Target, a type II toxin-antitoxin system RelE/ParE family toxin from Verrucomicrobiota: MGGSPGPRSSTRMSWLLLVRPRVEQDLAEARDWYEAQVPGLGGDFLDEVAKVMELLATDPGRPPFYYRGFRRVLLRRFPYKVFYRVEGERVIVFRVLHGRRDHPRWLHGSHPHV

Starting 81-residue minibinder: QSSSFFSKIQEKAEEIAELYERFEQSGDPDAADKFLKIVKRSIKKLEKEFKSEKNTLARFYIKLLLKYLRDLLPEIERKQQ

Predicted complex (target, then binder):
Amino acid sequence: MGGSPGPRSSTRMSWLLLVRPRVEQDLAEARDWYEAQVPGLGGDFLDEVAKVMELLATDPGRPPFYYRGFRRVLLRRFPYKVFYRVEGERVIVFRVLHGRRDHPRWLHGSHPHV
Amino acid sequence: QSSSFFSKIQEKAEEIAELYERFEQSGDPDAADKFLKIVKRSIKKLEKEFKSEKNTLARFYIKLLLKYLRDLLPEIERKQQ
């Protein structure tokens, strides 16, 4: 039943963190928006995303499930969320979105926005 | 601005991760030495790329991969014993 064993490698200390192509666009848009508000703030945003992603690479199972196997973690200084899945020894980030956007539609590969 | 740059970095990362998985399963000390050389060469290439890269998003991706590769080094070295 739901008793599948966890990953074979119990000594694994890090996961390879990968990002889906749309994440490049998500980050660029947020960076540019913050940079237009205050010079340097776009860089601060990216630095915090990097810190969060580095932590996910060491303990990706700690944040709770959010929707259909996706997990979610919030940034501390910015109202953004990181959506990801753990697949074997990889952490795959699907989106980095502002906290008030409709997230389920963009996490469905088979549900184009209507 | 090019998703091909991002894709190239991630393809390298996936290749290295797959080699690491094979190295972990093999237990062969000769494989460890070869893999360690590959990782060190990759780190050198990415450090050079990082120094010349001006795009903050590209620098972000390079930093993440460098962190992963640098964290692999002690794991590989431990297994060479």

The site spans a target strand (L16 to V19), the loop before it, helical surfaces around E24 to R31 and L46 to A57, and a charged patch at E89 and R90. The binder meets it with its N-terminal loop and helices 1 and 3. All structures and effects described here are computed, not measured. Each mutant is compared with the reference, the best design so far, and residues belong to the binder unless assigned to the target.

With Y61->V + Y68->M, the binder is predicted to bind far worse. In helix 3 of the starting design, Y61 rests on target V19, and Y68 on target W15 and L16. The mutant has no reliable docked structure, and the effects of removing each ring cannot be separated.

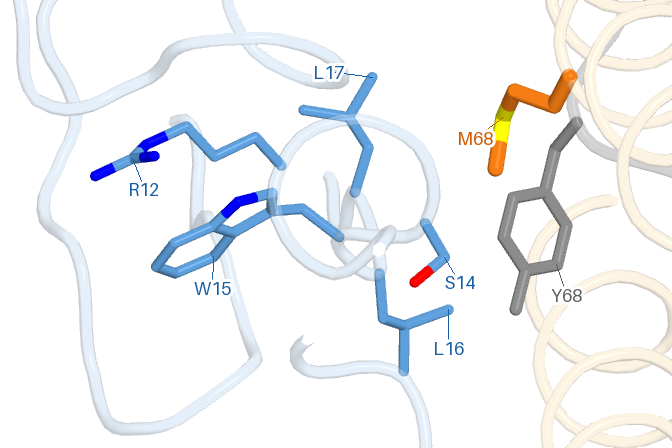
Y68->M beside target R12 and S14 to L17, with the old side chain gray, the new one orange and target residues blue. These views use one predicted model apiece and draw its polar contacts as dashes; a bond that most other predictions lack is treated as absent in the text.

L57->K + F60->L rates as a large loss in predicted binding. L57 lies against target E24 and L27, while F60 covers target L27, V49, A50 and M53. The mutant cannot be placed with confidence, plausibly because an added charge and a smaller side chain suit this largely nonpolar surface poorly.

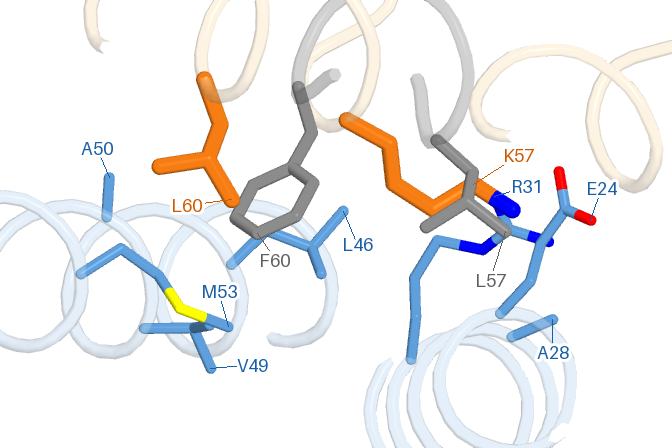
L57->K + F60->L with target residues including E24, L46, V49, A50 and M53.

Predicted binding after E18->K is about the same. Both side chains only graze target R90 from helix 1, which may explain why reversing the charge matters so little.

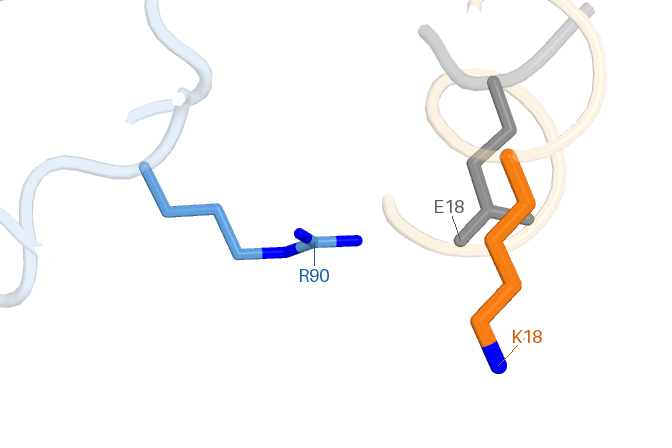
E18->K next to target R90.

As for Q1->D + E21->Q, modelled binding stays about level. Position 1 has no lasting target contact in either form. Q21 gives up the salt bridge to target R90 but also removes a negative charge near target E89, and E18 now pairs with target R90. These effects may cancel.

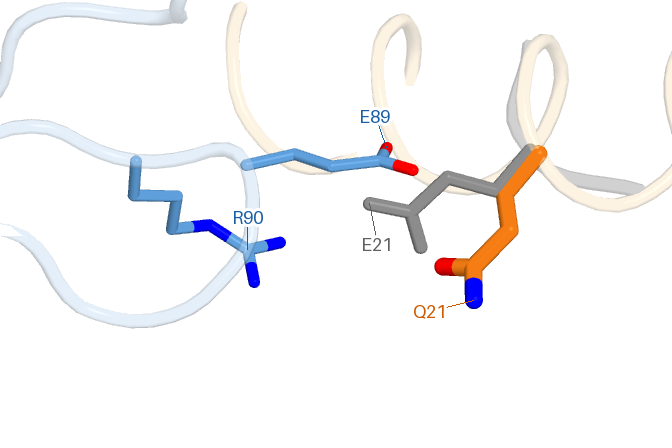
E21->Q with target E89 and R90.

Y68->V counts as a major setback for predicted binding. The tyrosine lies on target W15 and L16, whereas the valine mutant yields no dependable complex. This single change suggests that a short, branched side chain cannot replace the ring's reach and broad surface.

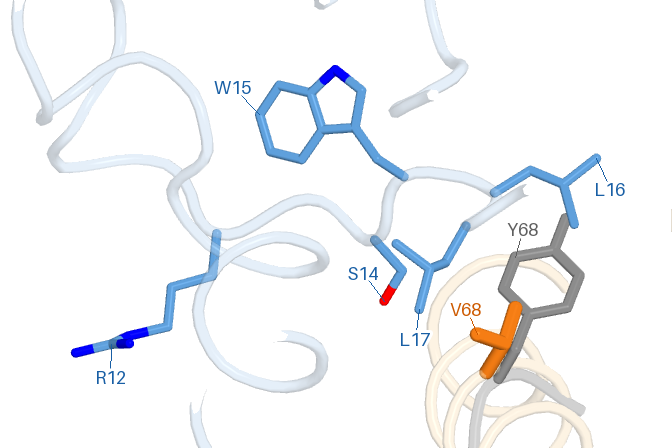
Y68->V beside target R12 and S14 to L17.

Computed binding after A17->Y + E21->Q is essentially unchanged. In helix 1, A17 touches only target L16, while Y17 also reaches target E89 and R90. Q21 again loses its hold on the target, so the added packing may offset the lost salt bridge.

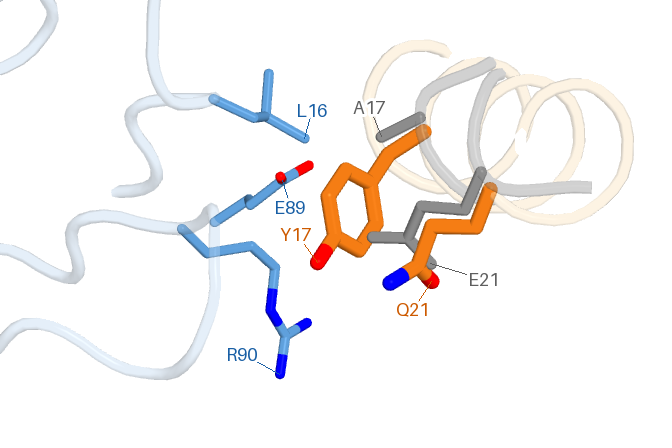
A17->Y + E21->Q with target L16, E89 and R90.

With Y61->H, the binder is predicted to bind far better. The tyrosine packs against target V19, while the smaller histidine hydrogen-bonds to the backbone of target L17 and contacts target M53. The binder also shifts, bringing F5 of the N-terminal loop onto target E24 and L27, with a backbone hydrogen bond to the former. The E21 salt bridge to target R90 and the T56 hydrogen bond to target R31 disappear. A compact polar ring appears to satisfy the strand edge and allow a closer fit for the loop. This mutant becomes the reference.

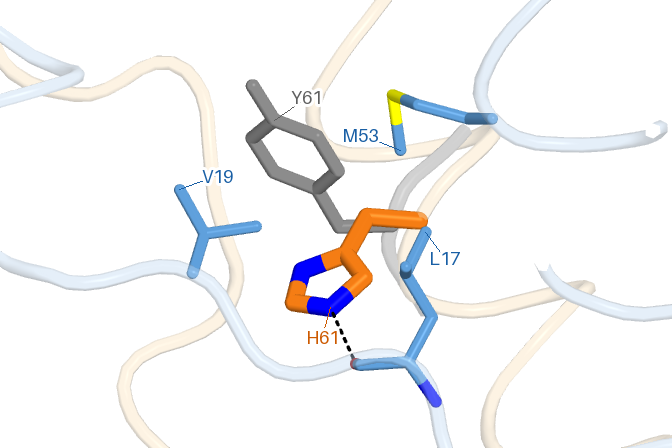
Y61->H with target L17, V19 and M53, the old binder superimposed on the new pose.

F6->I + K67->N amounts to a steep fall in predicted binding. In the reference, F6 sits among target V19, V23, E24, L27 and M53 and makes a backbone hydrogen bond to target E24. I6 keeps only the packing on target E24, and F5 loses contacts as the binder moves. Position 67 exchanges a marginal contact with target S14 for packing on target E54. The disturbed loop is the likelier cause, although neither change is isolated.

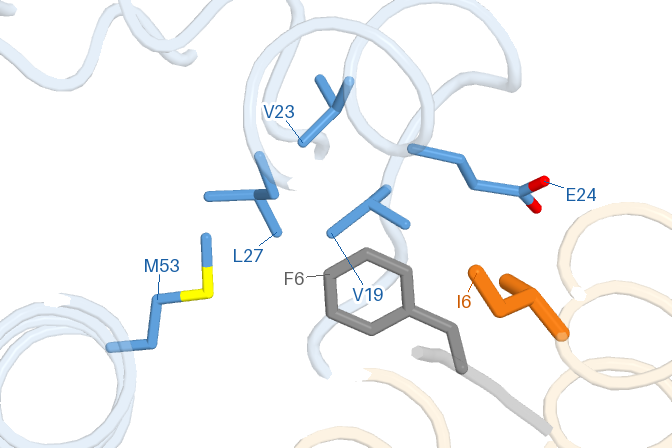
F6->I with target V19, V23, E24, L27 and M53.

Predicted binding after Q10->S + K67->E is much weaker. Q10, in helix 1, hydrogen-bonds to the backbone of target V19, which serine seems too short to do. Position 67 only skims target S14 with either charge, and E14 loses its salt bridge to target R90. The missing polar bonds are a plausible explanation.

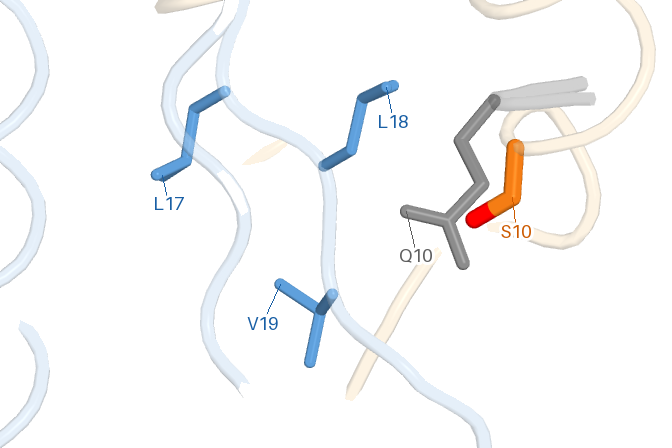
Q10->S beside target L17, L18 and V19.

As for F5->N + A13->Y, modelled binding ends up far worse. F5 spreads across target E24, L27, A28, R31 and L46, and A13 sits against target L16. No reliable binding mode emerges. Removing the loop's ring, crowding the alanine's position, or both could be responsible.

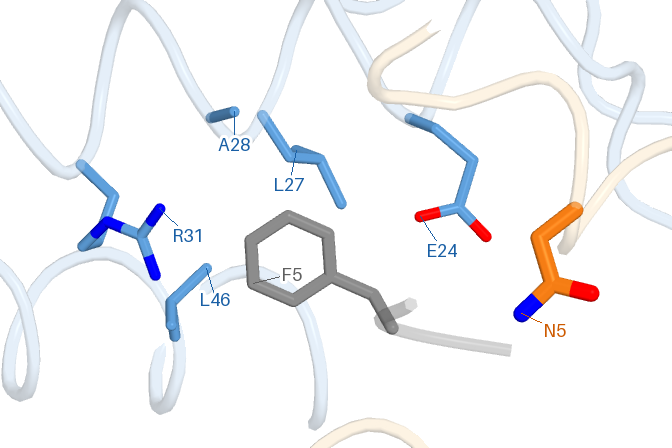
F5->N with target E24, L27, A28, R31 and L46, the mutant superimposed on the earlier pose.

F6->M + L64->T rates as a large predicted loss. M6 retains only target V19 and E24 from the pocket that phenylalanine fills. In helix 3, L64 covers target M53 and A57, but T64 reaches only the latter. Both positions thus release target M53, and F5 also loses contacts. A restored salt bridge from E21 to target R90 evidently does not compensate.

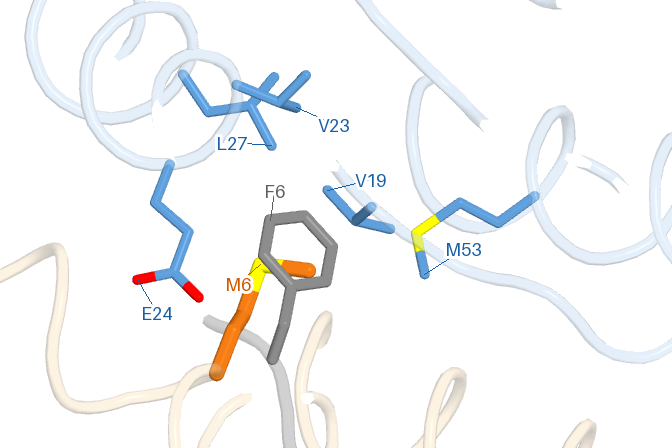
F6->M with target V19, V23, E24, L27 and M53.

Computed binding after F6->N + L57->V is far weaker. The changes put a polar amide in place of the pocket-filling ring and shorten the leucine that now rests on target V49, A50 and M53. Lost nonpolar packing is a likely cause, but the mutant's placement is too uncertain to show it.

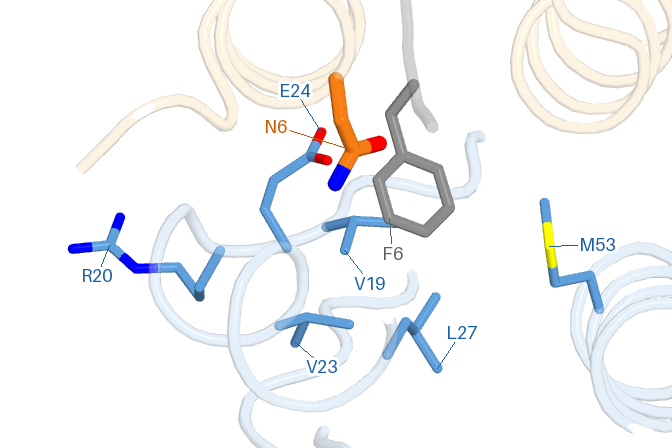
F6->N with target V19, R20, V23, E24, L27 and M53, the mutant superimposed on the earlier pose.

With S4->Y + Q10->V, the binder is expected to bind much worse. S4 hydrogen-bonds to target E24, and Q10 to the backbone of target V19. Valine's side chain cannot form such a bond, and tyrosine is far bulkier than serine. No dependable complex is available to distinguish these effects.

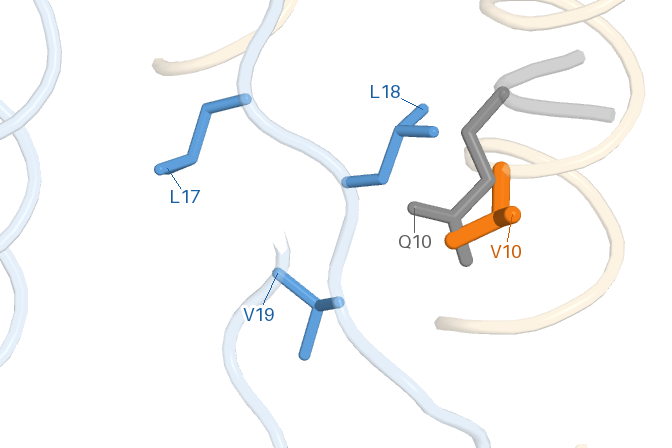
Q10->V beside target L17, L18 and V19.

D71->E + E75->R counts as a gain in predicted binding. In helix 3, the longer E71 keeps a hydrogen bond to target S14 and adds one to its backbone. R75 trades a hydrogen bond to target S10 for packing on target M13 and a salt bridge to target E89. Y68 also engages target E89, and L65 meets target L16. Longer reach and complementary charge may both contribute. Both changes enter the reference.

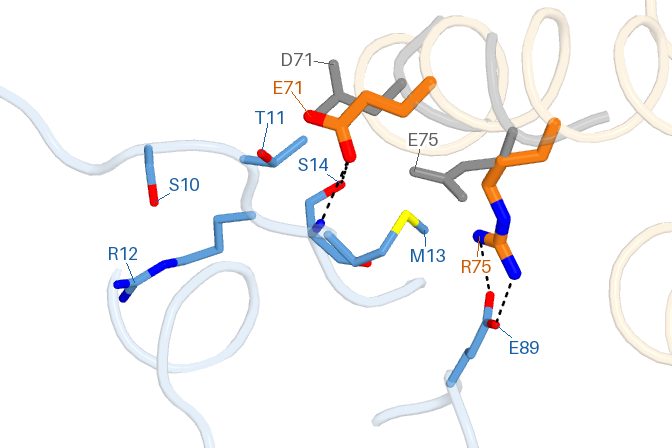
D71->E + E75->R with target S10 to S14 and E89.

Predicted binding after L57->N + L64->H is far weaker. N57 leaves target V49, A50 and M53 and merely brushes target L46. H64 gains a hydrogen bond to the backbone of target W15 and touches target L17 and A57, but loses target M53, as does F6. The new bond apparently cannot repay the loss of nonpolar cover.

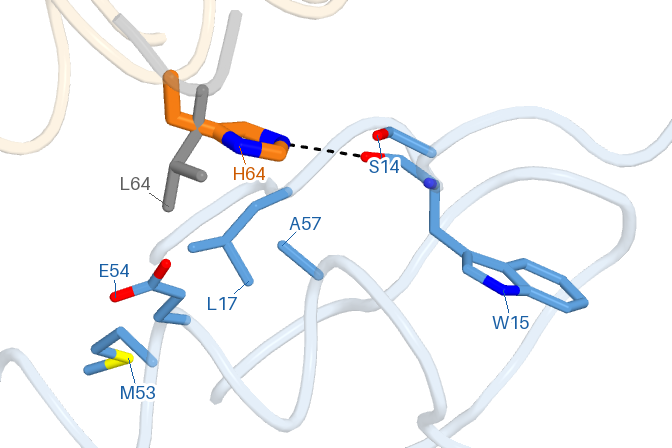
L64->H with target S14, W15, L17, M53, E54 and A57.

As for A17->Y + T56->K, modelled binding improves. A17 now touches only target R90, whereas Y17 packs on target L16, E89 and R90 and hydrogen-bonds to the backbone of target E89. In helix 3, T56 has no lasting contact, but K56 forms a salt bridge with target D47. The tyrosine was neutral alongside E21->Q in the earlier setting, so its share is uncertain. Both changes enter the reference.

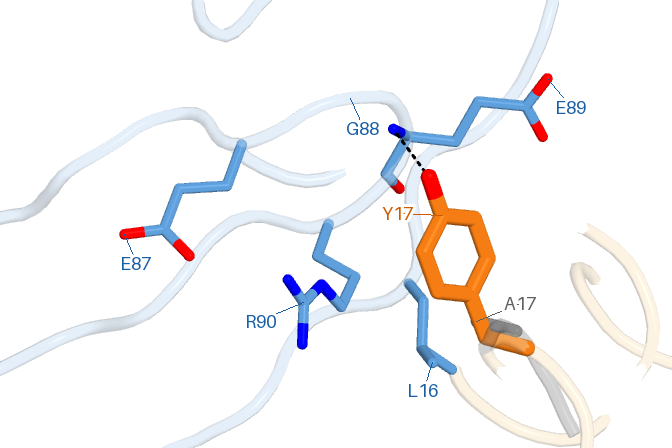
A17->Y with target L16 and E87 to R90.

F6->T rates as a loss in predicted binding. Threonine vacates the phenylalanine's pocket and only grazes target E24. F5 picks up target V19 but loses target A28, R31 and its backbone hydrogen bond. This single change suggests that F6 both fills the pocket and positions its neighbor.

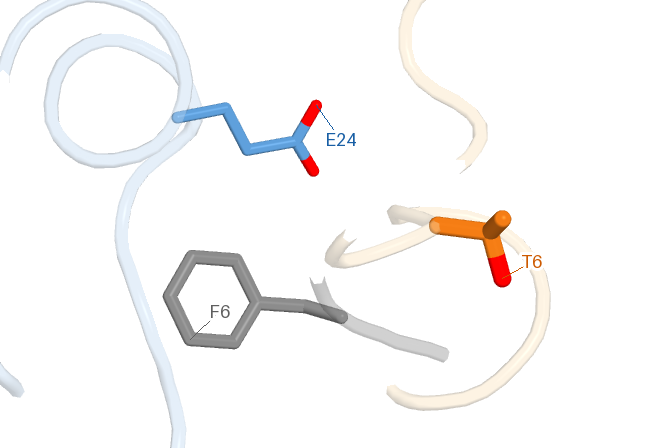
F6->T with target E24, the old binder superimposed on the new pose.

Computed binding after F5->N + R75->M is much weaker. N5 keeps none of the ring's contacts, and F6 loses target V23, M53 and its backbone hydrogen bond. M75 packs on target M13 but cannot form the salt bridge to target E89. Both ends of the interface loosen, so neither change can be singled out.

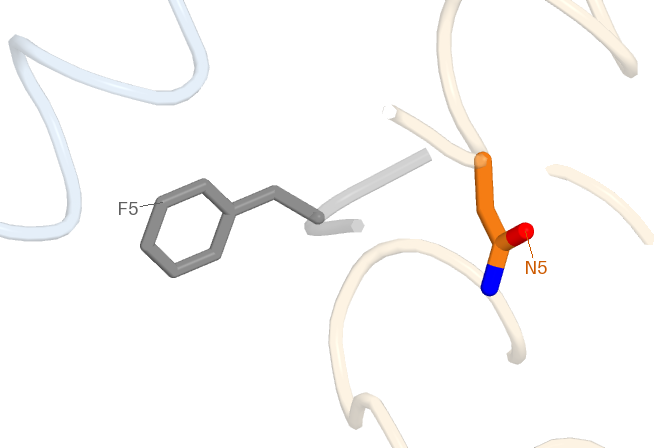
F5->N, with the old binder superimposed on the new pose and no target residue close enough to draw.

The best design carries A17->Y + T56->K + Y61->H + D71->E + E75->R. It is predicted to bind far better than the start, with a confidently modelled interface.

Final sequence: QSSSFFSKIQEKAEEIYELYERFEQSGDPDAADKFLKIVKRSIKKLEKEFKSEKNKLARFHIKLLLKYLRELLPRIERKQQ

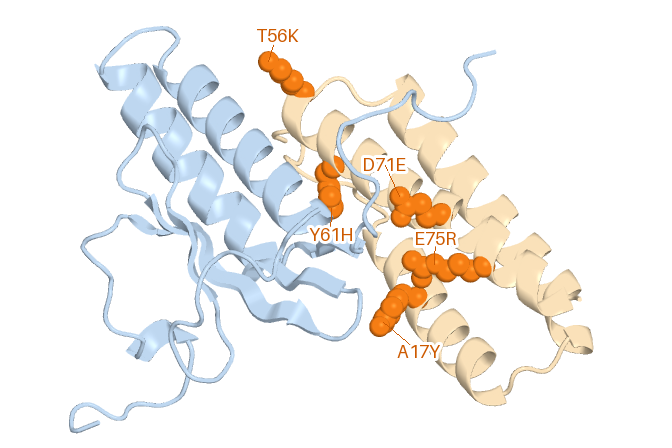
The final complex, with the target pale blue, the binder pale orange and side chains that differ from the start as orange spheres.

The predictions favor aromatic rings at F5 and F6 against the target helix bearing E24 and L27, nonpolar L57, F60 and L64 around target M53, and a large ring at Y68 over target W15 and L16. Along the target strand, they favor side chains that can hydrogen-bond to the backbone: H61 to target L17 and Q10 to target V19. At the rim, they favor E71 at target S14, Y17 by target E89 and R90, and positive K56 and R75 opposite target D47 and E89. Single changes support F6, H61 and Y68 directly, while the other preferences rest on paired changes. Positions 1, 18 and 21 appear tolerant where tested. The predictions disfavor smaller or polar replacements at the nonpolar anchors and the loss of Q10's amide, and new contacts elsewhere do not make up for such losses in these mutants.